# Mutations in a minibinder against a structural phage protein

The target, a structural phage protein: MTTTIQGVQARLGRNPEDPRKYQVTVLVYSQVRPGLKSSTDIDPGQCASQQHLLQMIGTAGAACAEYLGEKYGDNIDPVMASRDAVRAFGEECRLMAELAKDVPAKLKRLESNVAKLSNENQEQLRRLRYLVNHQEKLLPREVAWLNQRLGELHGGQL

The starting minibinder, 65 residues long: HDDLIKALKNKEVREEVAEDARRNLKGVILRLTIEDEDGPEVVEVPPGSKTILENLEAALELFAE

Modelled complex:
């Protein structure tokens, strides 16, 4: 679902204040304490350029790793965490673009069967249609939601 | 293939992007969320100072695509 490089992720999400805007969450998982992680959120809308965004993502990876090292004795190289965060972000963007190719057909197919969906799932389908109608690409987890619903439909579980 | 020319070209681009990063990151404070078994804790830290040049290297690889 989310690309991870040596315990580092750059997760794409929706801005909580505006679902048409993205939020990037950089996460670094501890190598010494299971379950321990450090993360920070980046608002791409506050970045002046793509280069500025990549710089923010990289420095976020480094800062997360530095904190884990300083406070918890973790062995994560902040230089590598910075590089891995940027690479993980690039992979997430490539995945999102690849998944976007099939989204229109998946939406139409699920919408053709909307009566079979729970009220909650109908609300989610409407939200995803709204995003696509406003020229937004769906996040990998939003496409995964579509795939799961379509799989349930194919298997007769809906 | 001229390894020296490649190294000099990479150095010039790295220095330019490093200068941009210093400019773009000046005054930035990151809000880190630290999560473990006991739940989240939030701390504020400056940007990772050791990584500006290495951020450039990763960005250069991404731009080269």
């Amino acid at each position: 679902m989310t690309t991870t490089i040596q315990g580092v992720q750059a997760r794409l999400g929706r801005n909580p204040e505006d679902p048409r805007k993205y939020q990037v969450t950089v996460l670094v998982y501890s190598q010494v304490r299971p379950g321990l992680k450090s993360s920070t959120d980046i608002d791409p809308g506050q970045c002046a350029s793509q280069q500025h965004l990549l710089q923010m993502i990289g420095t976020a990876g480094a800062a997360c790793a530095e904190y884990l090292g300083e406070k918890y004795g973790d062995n994560i190289d902040p230089v590598m965490a910075s590089r891995d965060a940027v690479r993980a972000f690039g992979e997430e963007c490539r995945l999102m673009a690849e998944l976007a190719k099939d989204v229109p057909a998946k939406l139409k197919r699920l919408e053709s069967n909307v009566a079979k969906l729970s009220n909650e799932n109908q609300e989610q389908l409407r939200r995803l249609r709204y995003l696509v109608n406003h020229q937004e690409k769906l996040l990998p987890r939003e496409v995964a939601w579509l795939n799961q619903r379509l799989g349930e439909l194919h298997g007769g579980q809906l | 293939h001229d390894d020296l020319i490649k190294a000099l070209k990479n150095k010039e681009v790295r220095e330019e992007v490093a200068e941009d990063a210093r400019r773009n990151l000046k005054g930035v404070i990151l809000r880190l969320t630290i999560e473990d078994e006991d739940g989240p804790e939030v701390v504020e830290v400056p940007p990772g100072s050791k990584t500006i040049l290495e951020n450039l290297e990763a960005a250069l690889e991404l731009f080269a695509e």

The site has two parts. A target strand, K37 to T40, pairs with the binder's first strand through backbone hydrogen bonds. Beside it, target helices offer nonpolar side chains such as L54, M56, V79 and V86 among polar ones such as Q51, Q55, T59 and R83, and the binder's second and third helices lie against this surface.

All structures and effects described here are computed by a structure prediction model, not measured, and real binding may differ. Each variant is made from and compared with the reference, the best design so far, which is at first the starting sequence. Mutations are always in the binder.

1. Is L30F/T51K expected to compromise binding relative to the reference? Prediction: No, it about matches the reference, which stays in place. On the binder's first strand, L30 touches target T59, while the larger F30 also reaches M56 and A60. In the third helix, T51 rests on target A62, P78 and V79, but K51 keeps only V79. Elsewhere, binder I52 and F63 gain contacts and the P47–G48 loop leaves target T59. Gains and losses may cancel.

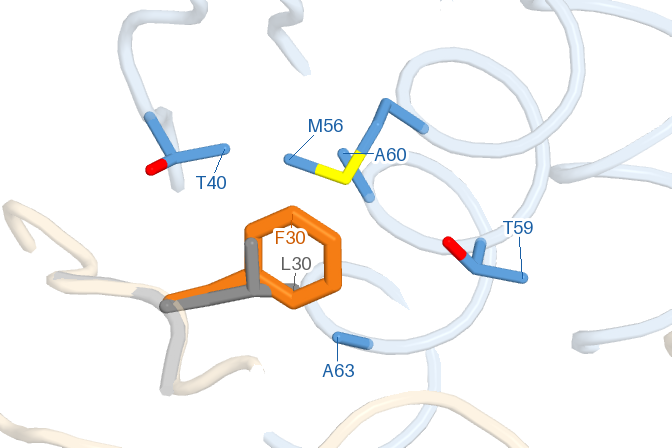
L30F is shown with the old side chain in gray, the new one in orange and target residues, including M56, T59 and A60, in blue. Throughout, dashed lines are the polar contacts of just the one model drawn; some don't hold up in repeat predictions, and the text doesn't count them.

2. Would A21E/L25F strengthen the binder's modelled grip on the target? Prediction: No, it weakens the grip, and neither mutation is kept. Both lie in the second helix. The small A21 sits against target Q55, which E21 only grazes. F25 retains the leucine's contacts with target M56 and T59 and adds Q55, but binder V28 loses M56, and P47 and G48 lose T59. Larger side chains may fit this face poorly, though neither can be blamed alone.

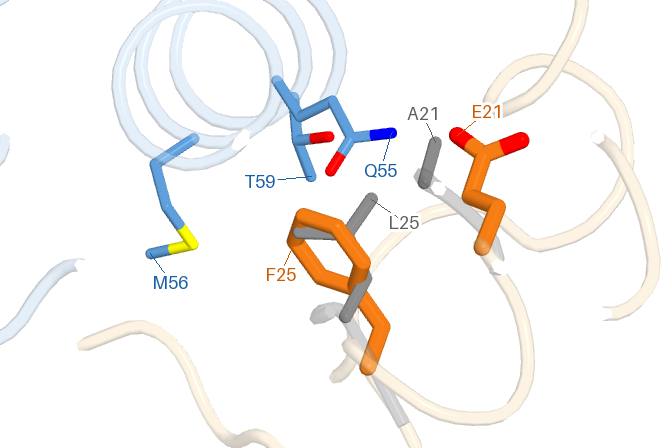
A21E and L25F are shown with target Q55, M56 and T59.

3. In your opinion, does L25G/E35W push the predicted affinity up or down? Prediction: Far down, so the reference stands. In the reference, binder L25 covers target M56 and T59, and E35 on the first strand forms a backbone hydrogen bond and a salt bridge with target K37. The variant cannot be placed reliably, so its contacts are unknown. Glycine removes a nonpolar side chain and tends to destabilize helices, while tryptophan cannot form the salt bridge; either could contribute.

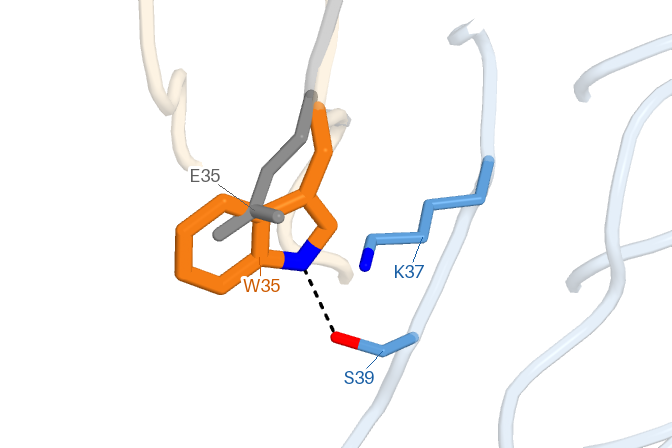
E35W is shown with target K37 and S39.

4. Would the N55Y variant be expected to bind better or worse than the reference? Prediction: Neither; it is about the same and is not kept. N55, in the third helix, lies against target G58 and hydrogen-bonds to S82. The tyrosine simply leans on S82, suggesting that the hydrogen bond is dispensable or that the ring's contact makes up for it.

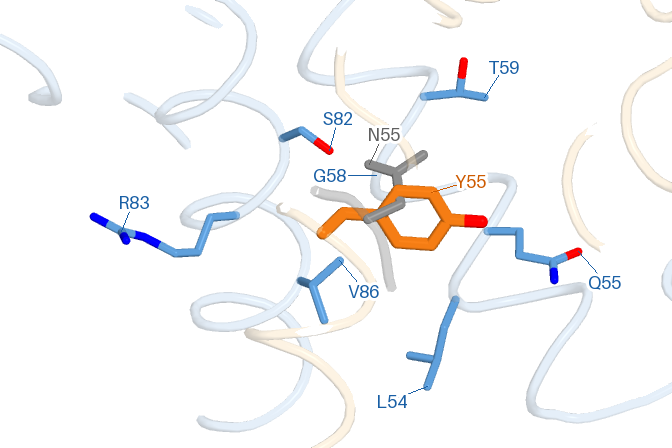
N55Y is shown among target residues including G58 and S82.

5. Does T51W make this a better binder in the model? Prediction: No, it is much the same, and T51 stays. The threonine contacts target A62, P78 and V79, whereas the tryptophan, for all its size, only brushes T59 and V79. Close contact at this third-helix position appears to contribute little.

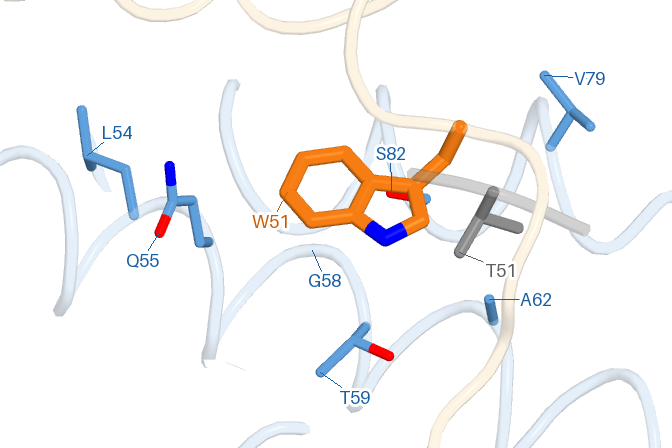
T51W is shown among target residues including T59, A62 and V79.

6. Consider E35L. Does it raise, lower or preserve predicted binding? Prediction: It raises it greatly, and this variant becomes the reference. Leucine gives up the salt bridge to target K37 but keeps the backbone hydrogen bond and still lies against that lysine, whose long hydrocarbon stem can suit a nonpolar neighbour. The binder also shifts, bringing L4, I5 and L8 of its first helix onto target F89, R87 and L54, respectively. Binder L30 and G48 lose target T59, and F63 loses L54. The gain may owe much to this new seating, although the local contacts do not explain why it occurs.

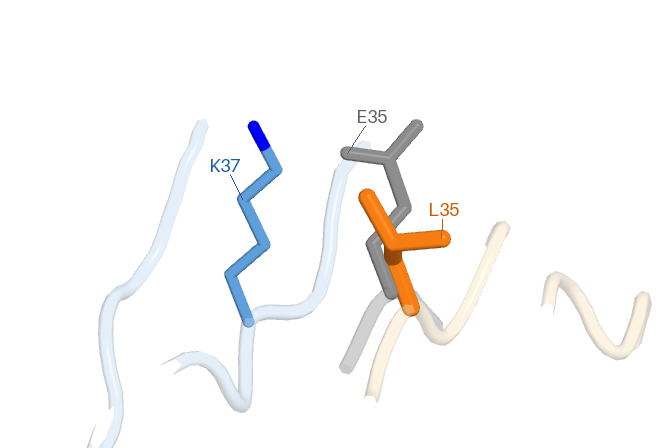
E35L is shown with target K37.

7. Does H1M/L56F compromise computed binding relative to the reference? Prediction: No, it is an improvement, and both mutations join E35L in the new reference. H1 has no lasting contact, whereas M1 makes a backbone hydrogen bond to target Q50 and nestles against Q50, L53, L54 and F89. In the third helix, F56 keeps the leucine's contacts with target Q55, G58 and T59 and adds L54. Binder D2 gains a salt bridge to target R94, and L4 and D20 engage Q51, while the first-helix contacts gained with E35L are lost. Fuller coverage of the nonpolar patch around L54 is a plausible cause, but the credit belongs to the pair.

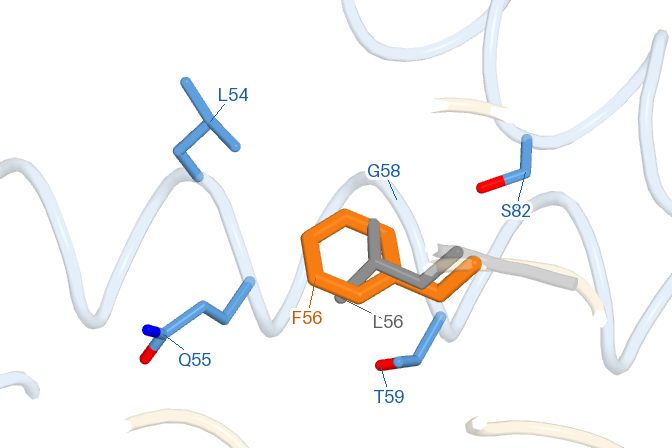
L56F is shown with target L54, Q55, G58, T59 and S82.

8. Would L25K/D36H tighten the binder's predicted hold on the target? Prediction: No, it loosens it greatly, and the pair is discarded. Binder L25 lies on target M56 and T59, but K25 finds no stable partner. In the loop after the first strand, H36 touches target L36 just as D36 does. Binder L30 gains M56, yet M1 loses its hydrogen bond to Q50 and its contact with L54, and D2 loses its salt bridge. A charge at a largely nonpolar contact seems the likelier cause, though L25K is not isolated here.

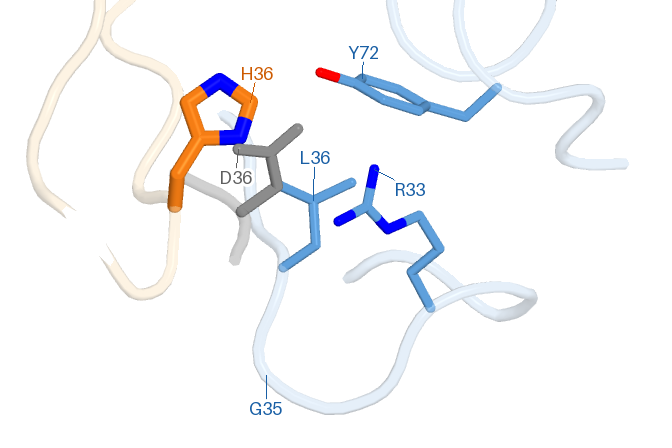
D36H is shown with target R33, G35, L36 and Y72.

9. Which way do you think V43F moves the computed affinity? Prediction: Neither direction, it seems, so V43 stays. On the second strand, the valine touches target Y67, and phenylalanine extends the contact to K71. Binder V45 also reaches Y67, but L32 loses target T40 and E41 loses its hydrogen bond to Y67. The added bulk appears only to redistribute contacts.

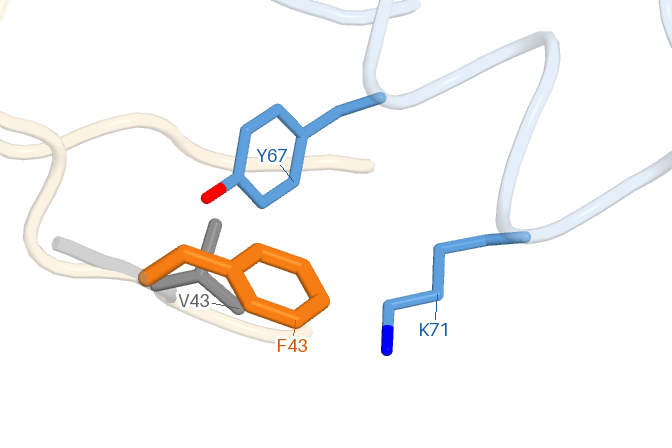
V43F is shown with target Y67 and K71.

10. In the model, would the E41V variant bind better or worse than the reference? Prediction: About the same, and the reference is unchanged. E41, on the second strand, hydrogen-bonds to target Y67, while valine makes no persistent contact. A salt bridge appears between binder D36 and target R33. Either it compensates, or the lost hydrogen bond is worth little.

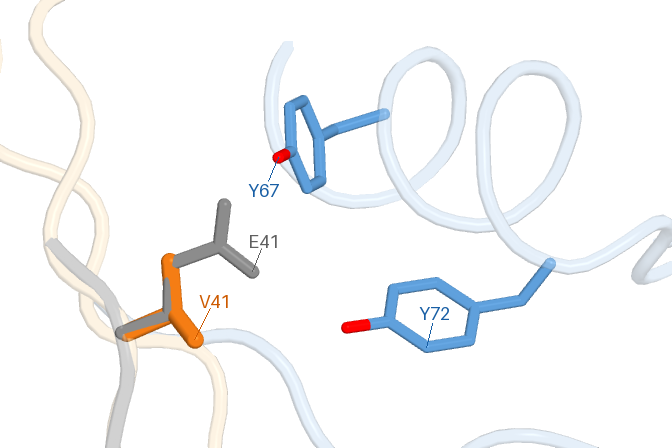
E41V is shown with target Y67 and Y72.

11. Is L4R expected to make this a better binder? Prediction: No, a far worse one, so L4 stays. This first-helix leucine fits against target Q50, Q51 and L54. With arginine, the model finds no reliable arrangement of the complex. Because this is a single mutation, the loss traces to position 4, probably because a long, charged side chain cannot replace leucine beside the nonpolar L54.

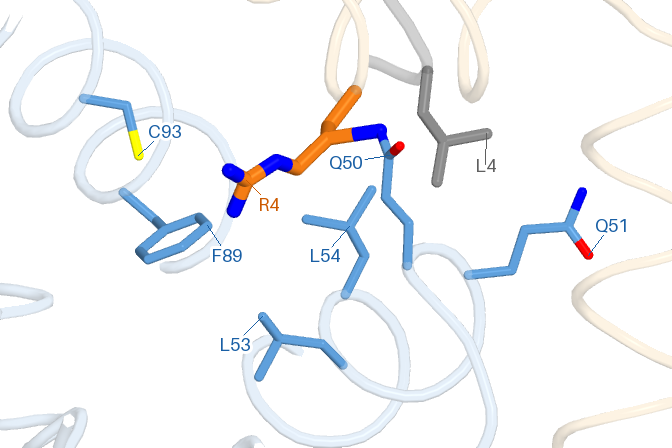
L4R is shown among target residues including Q50, Q51 and L54.

12. Consider N55E. Is modelled binding raised, lowered or preserved? Prediction: Preserved, and the reference stands. In the current reference, binder N55 rests on target P78 and V79. Glutamate keeps those contacts and also meets target E66, bringing like charges together. Any repulsion seems to cost little, perhaps because water screens it.

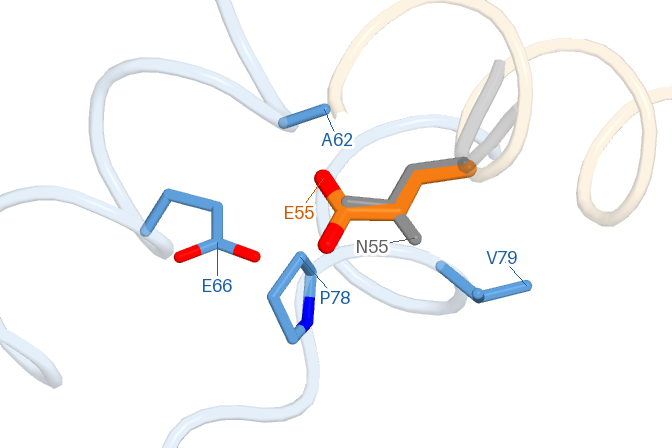
N55E is shown with target A62, E66, P78 and V79.

13. Does E16L/L25P compromise predicted binding? Prediction: Yes, severely, and neither mutation is kept. In the reference's second helix, E16 only skims target Q51, while L25 sits on M56 and T59. The variant yields no dependable complex from which to read contacts. Proline lacks a backbone hydrogen-bond donor and often disrupts helices, which makes L25P the stronger suspect, although E16L may contribute.

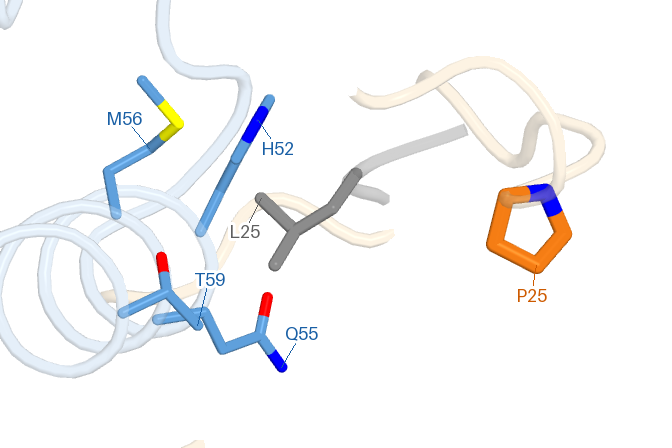
L25P is shown with target H52, Q55, M56 and T59, with the variant laid onto the reference's pose.

14. Would E37G/L62V strengthen the computed grip on the target? Prediction: No, binding stays roughly where it is, and the reference is retained. Binder loop position 37 has no regular target contact as either glutamate or glycine. In the third helix, V62 touches target R83 as L62 does, so the shorter side chain appears sufficient. The hydrogen bond from binder D20 to target Q51 disappears without evident cost.

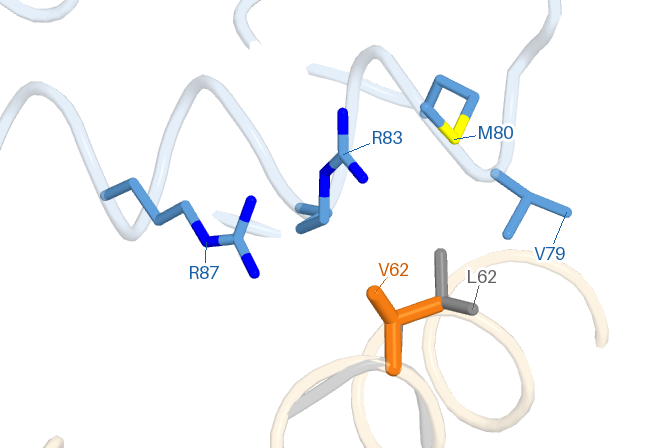
L62V is shown with target V79, M80, R83 and R87.

15. Would you expect L32F/P47A to push the modelled affinity up or down? Prediction: Neither way, and the pair is not carried forward. On the first strand, F32 meets the same target residues as L32: T40, A63, C64 and Y67. Loop position 47 hardly reaches target T59 in either form. Binder L30 gains T59, while D2 loses its salt bridge to R94 and R31 its backbone hydrogen bond to T40. The surface around position 32 seems to accommodate a ring, with no net benefit in this pairing.

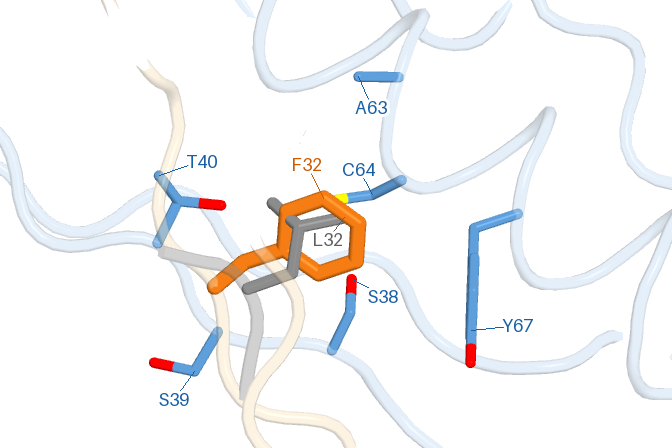
L32F is shown among target residues including T40, A63, C64 and Y67.

16. Is the F56T variant predicted to bind better or worse than the reference? Prediction: Far worse, so F56 stays. Its ring spreads from the third helix across target L54, Q55, G58 and T59, where the glycine's lack of a side chain leaves room for a large group. Threonine offers only a hydrogen bond to T59. Binder M1 also loses its hydrogen bond to Q50 and its contact with L53, and L4 leaves Q51. A small polar residue apparently cannot replace this broad nonpolar contact, which may also help seat the first helix.

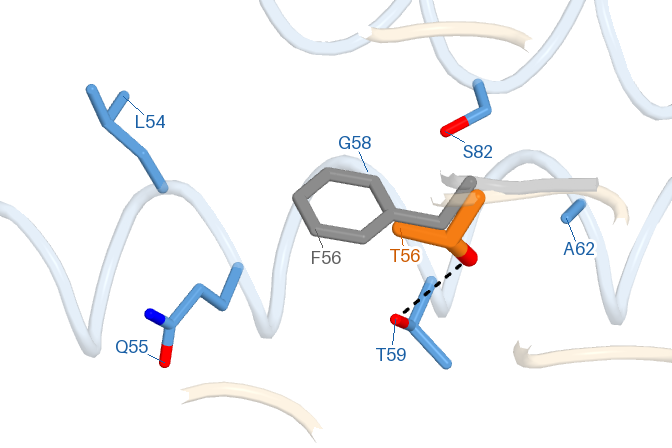
F56T is shown among target residues including L54, Q55, G58 and T59.

17. Does D2E/N55K make this a better binder by the model's estimate? Prediction: No, it is essentially no different, and the reference stands. In the first helix, E2 touches target R94 but lacks the salt bridge made by D2. In the third, K55 stays on target P78 and V79 and adds a salt bridge to E66. These changes could offset each other, though the similar result with N55E suggests that charge at position 55 matters little.

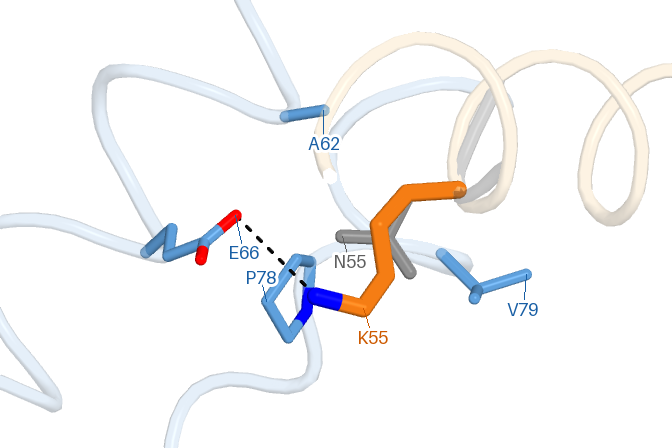
N55K is shown with target A62, E66, P78 and V79.

The best design of the series is H1M/E35L/L56F, predicted to bind far better than the start: MDDLIKALKNKEVREEVAEDARRNLKGVILRLTILDEDGPEVVEVPPGSKTILENFEAALELFAE

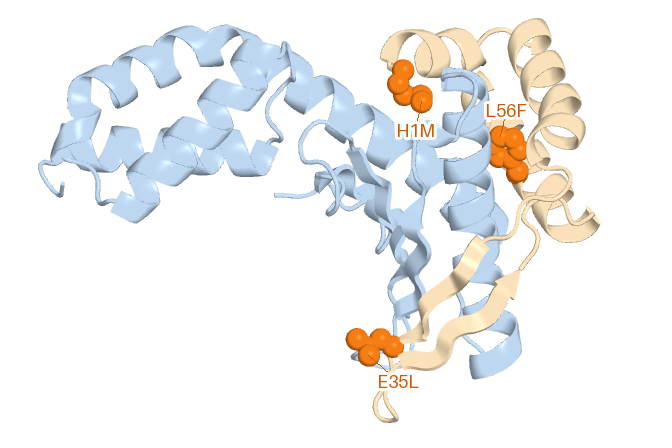
The whole final complex is shown with the target in pale blue, the binder in pale orange and the side chains that differ from the start as orange spheres.

For this target, the predictions favor nonpolar coverage of the helix bearing Q50 to T59. Binder position 56 calls for a large hydrophobic side chain and position 4 for one like leucine, as their single mutations indicate. Methionine at position 1, reaching target L53, L54 and F89, is favored together with F56. Leucine at position 25 is worth keeping against target M56 and T59: every variant replacing it fares worse, although each carries a second mutation.

Along the target strand, the favored design retains its backbone pairing and places leucine rather than glutamate at binder position 35, even at the price of a salt bridge to target K37. Variants with extra bulk at binder positions 30, 32, 43, 51 or 55, or altered charge at 41 or 55, bring no predicted gain. The changes to avoid are a charged residue like arginine at position 4, a small polar one at 56 and, most likely, glycine, proline or lysine at 25.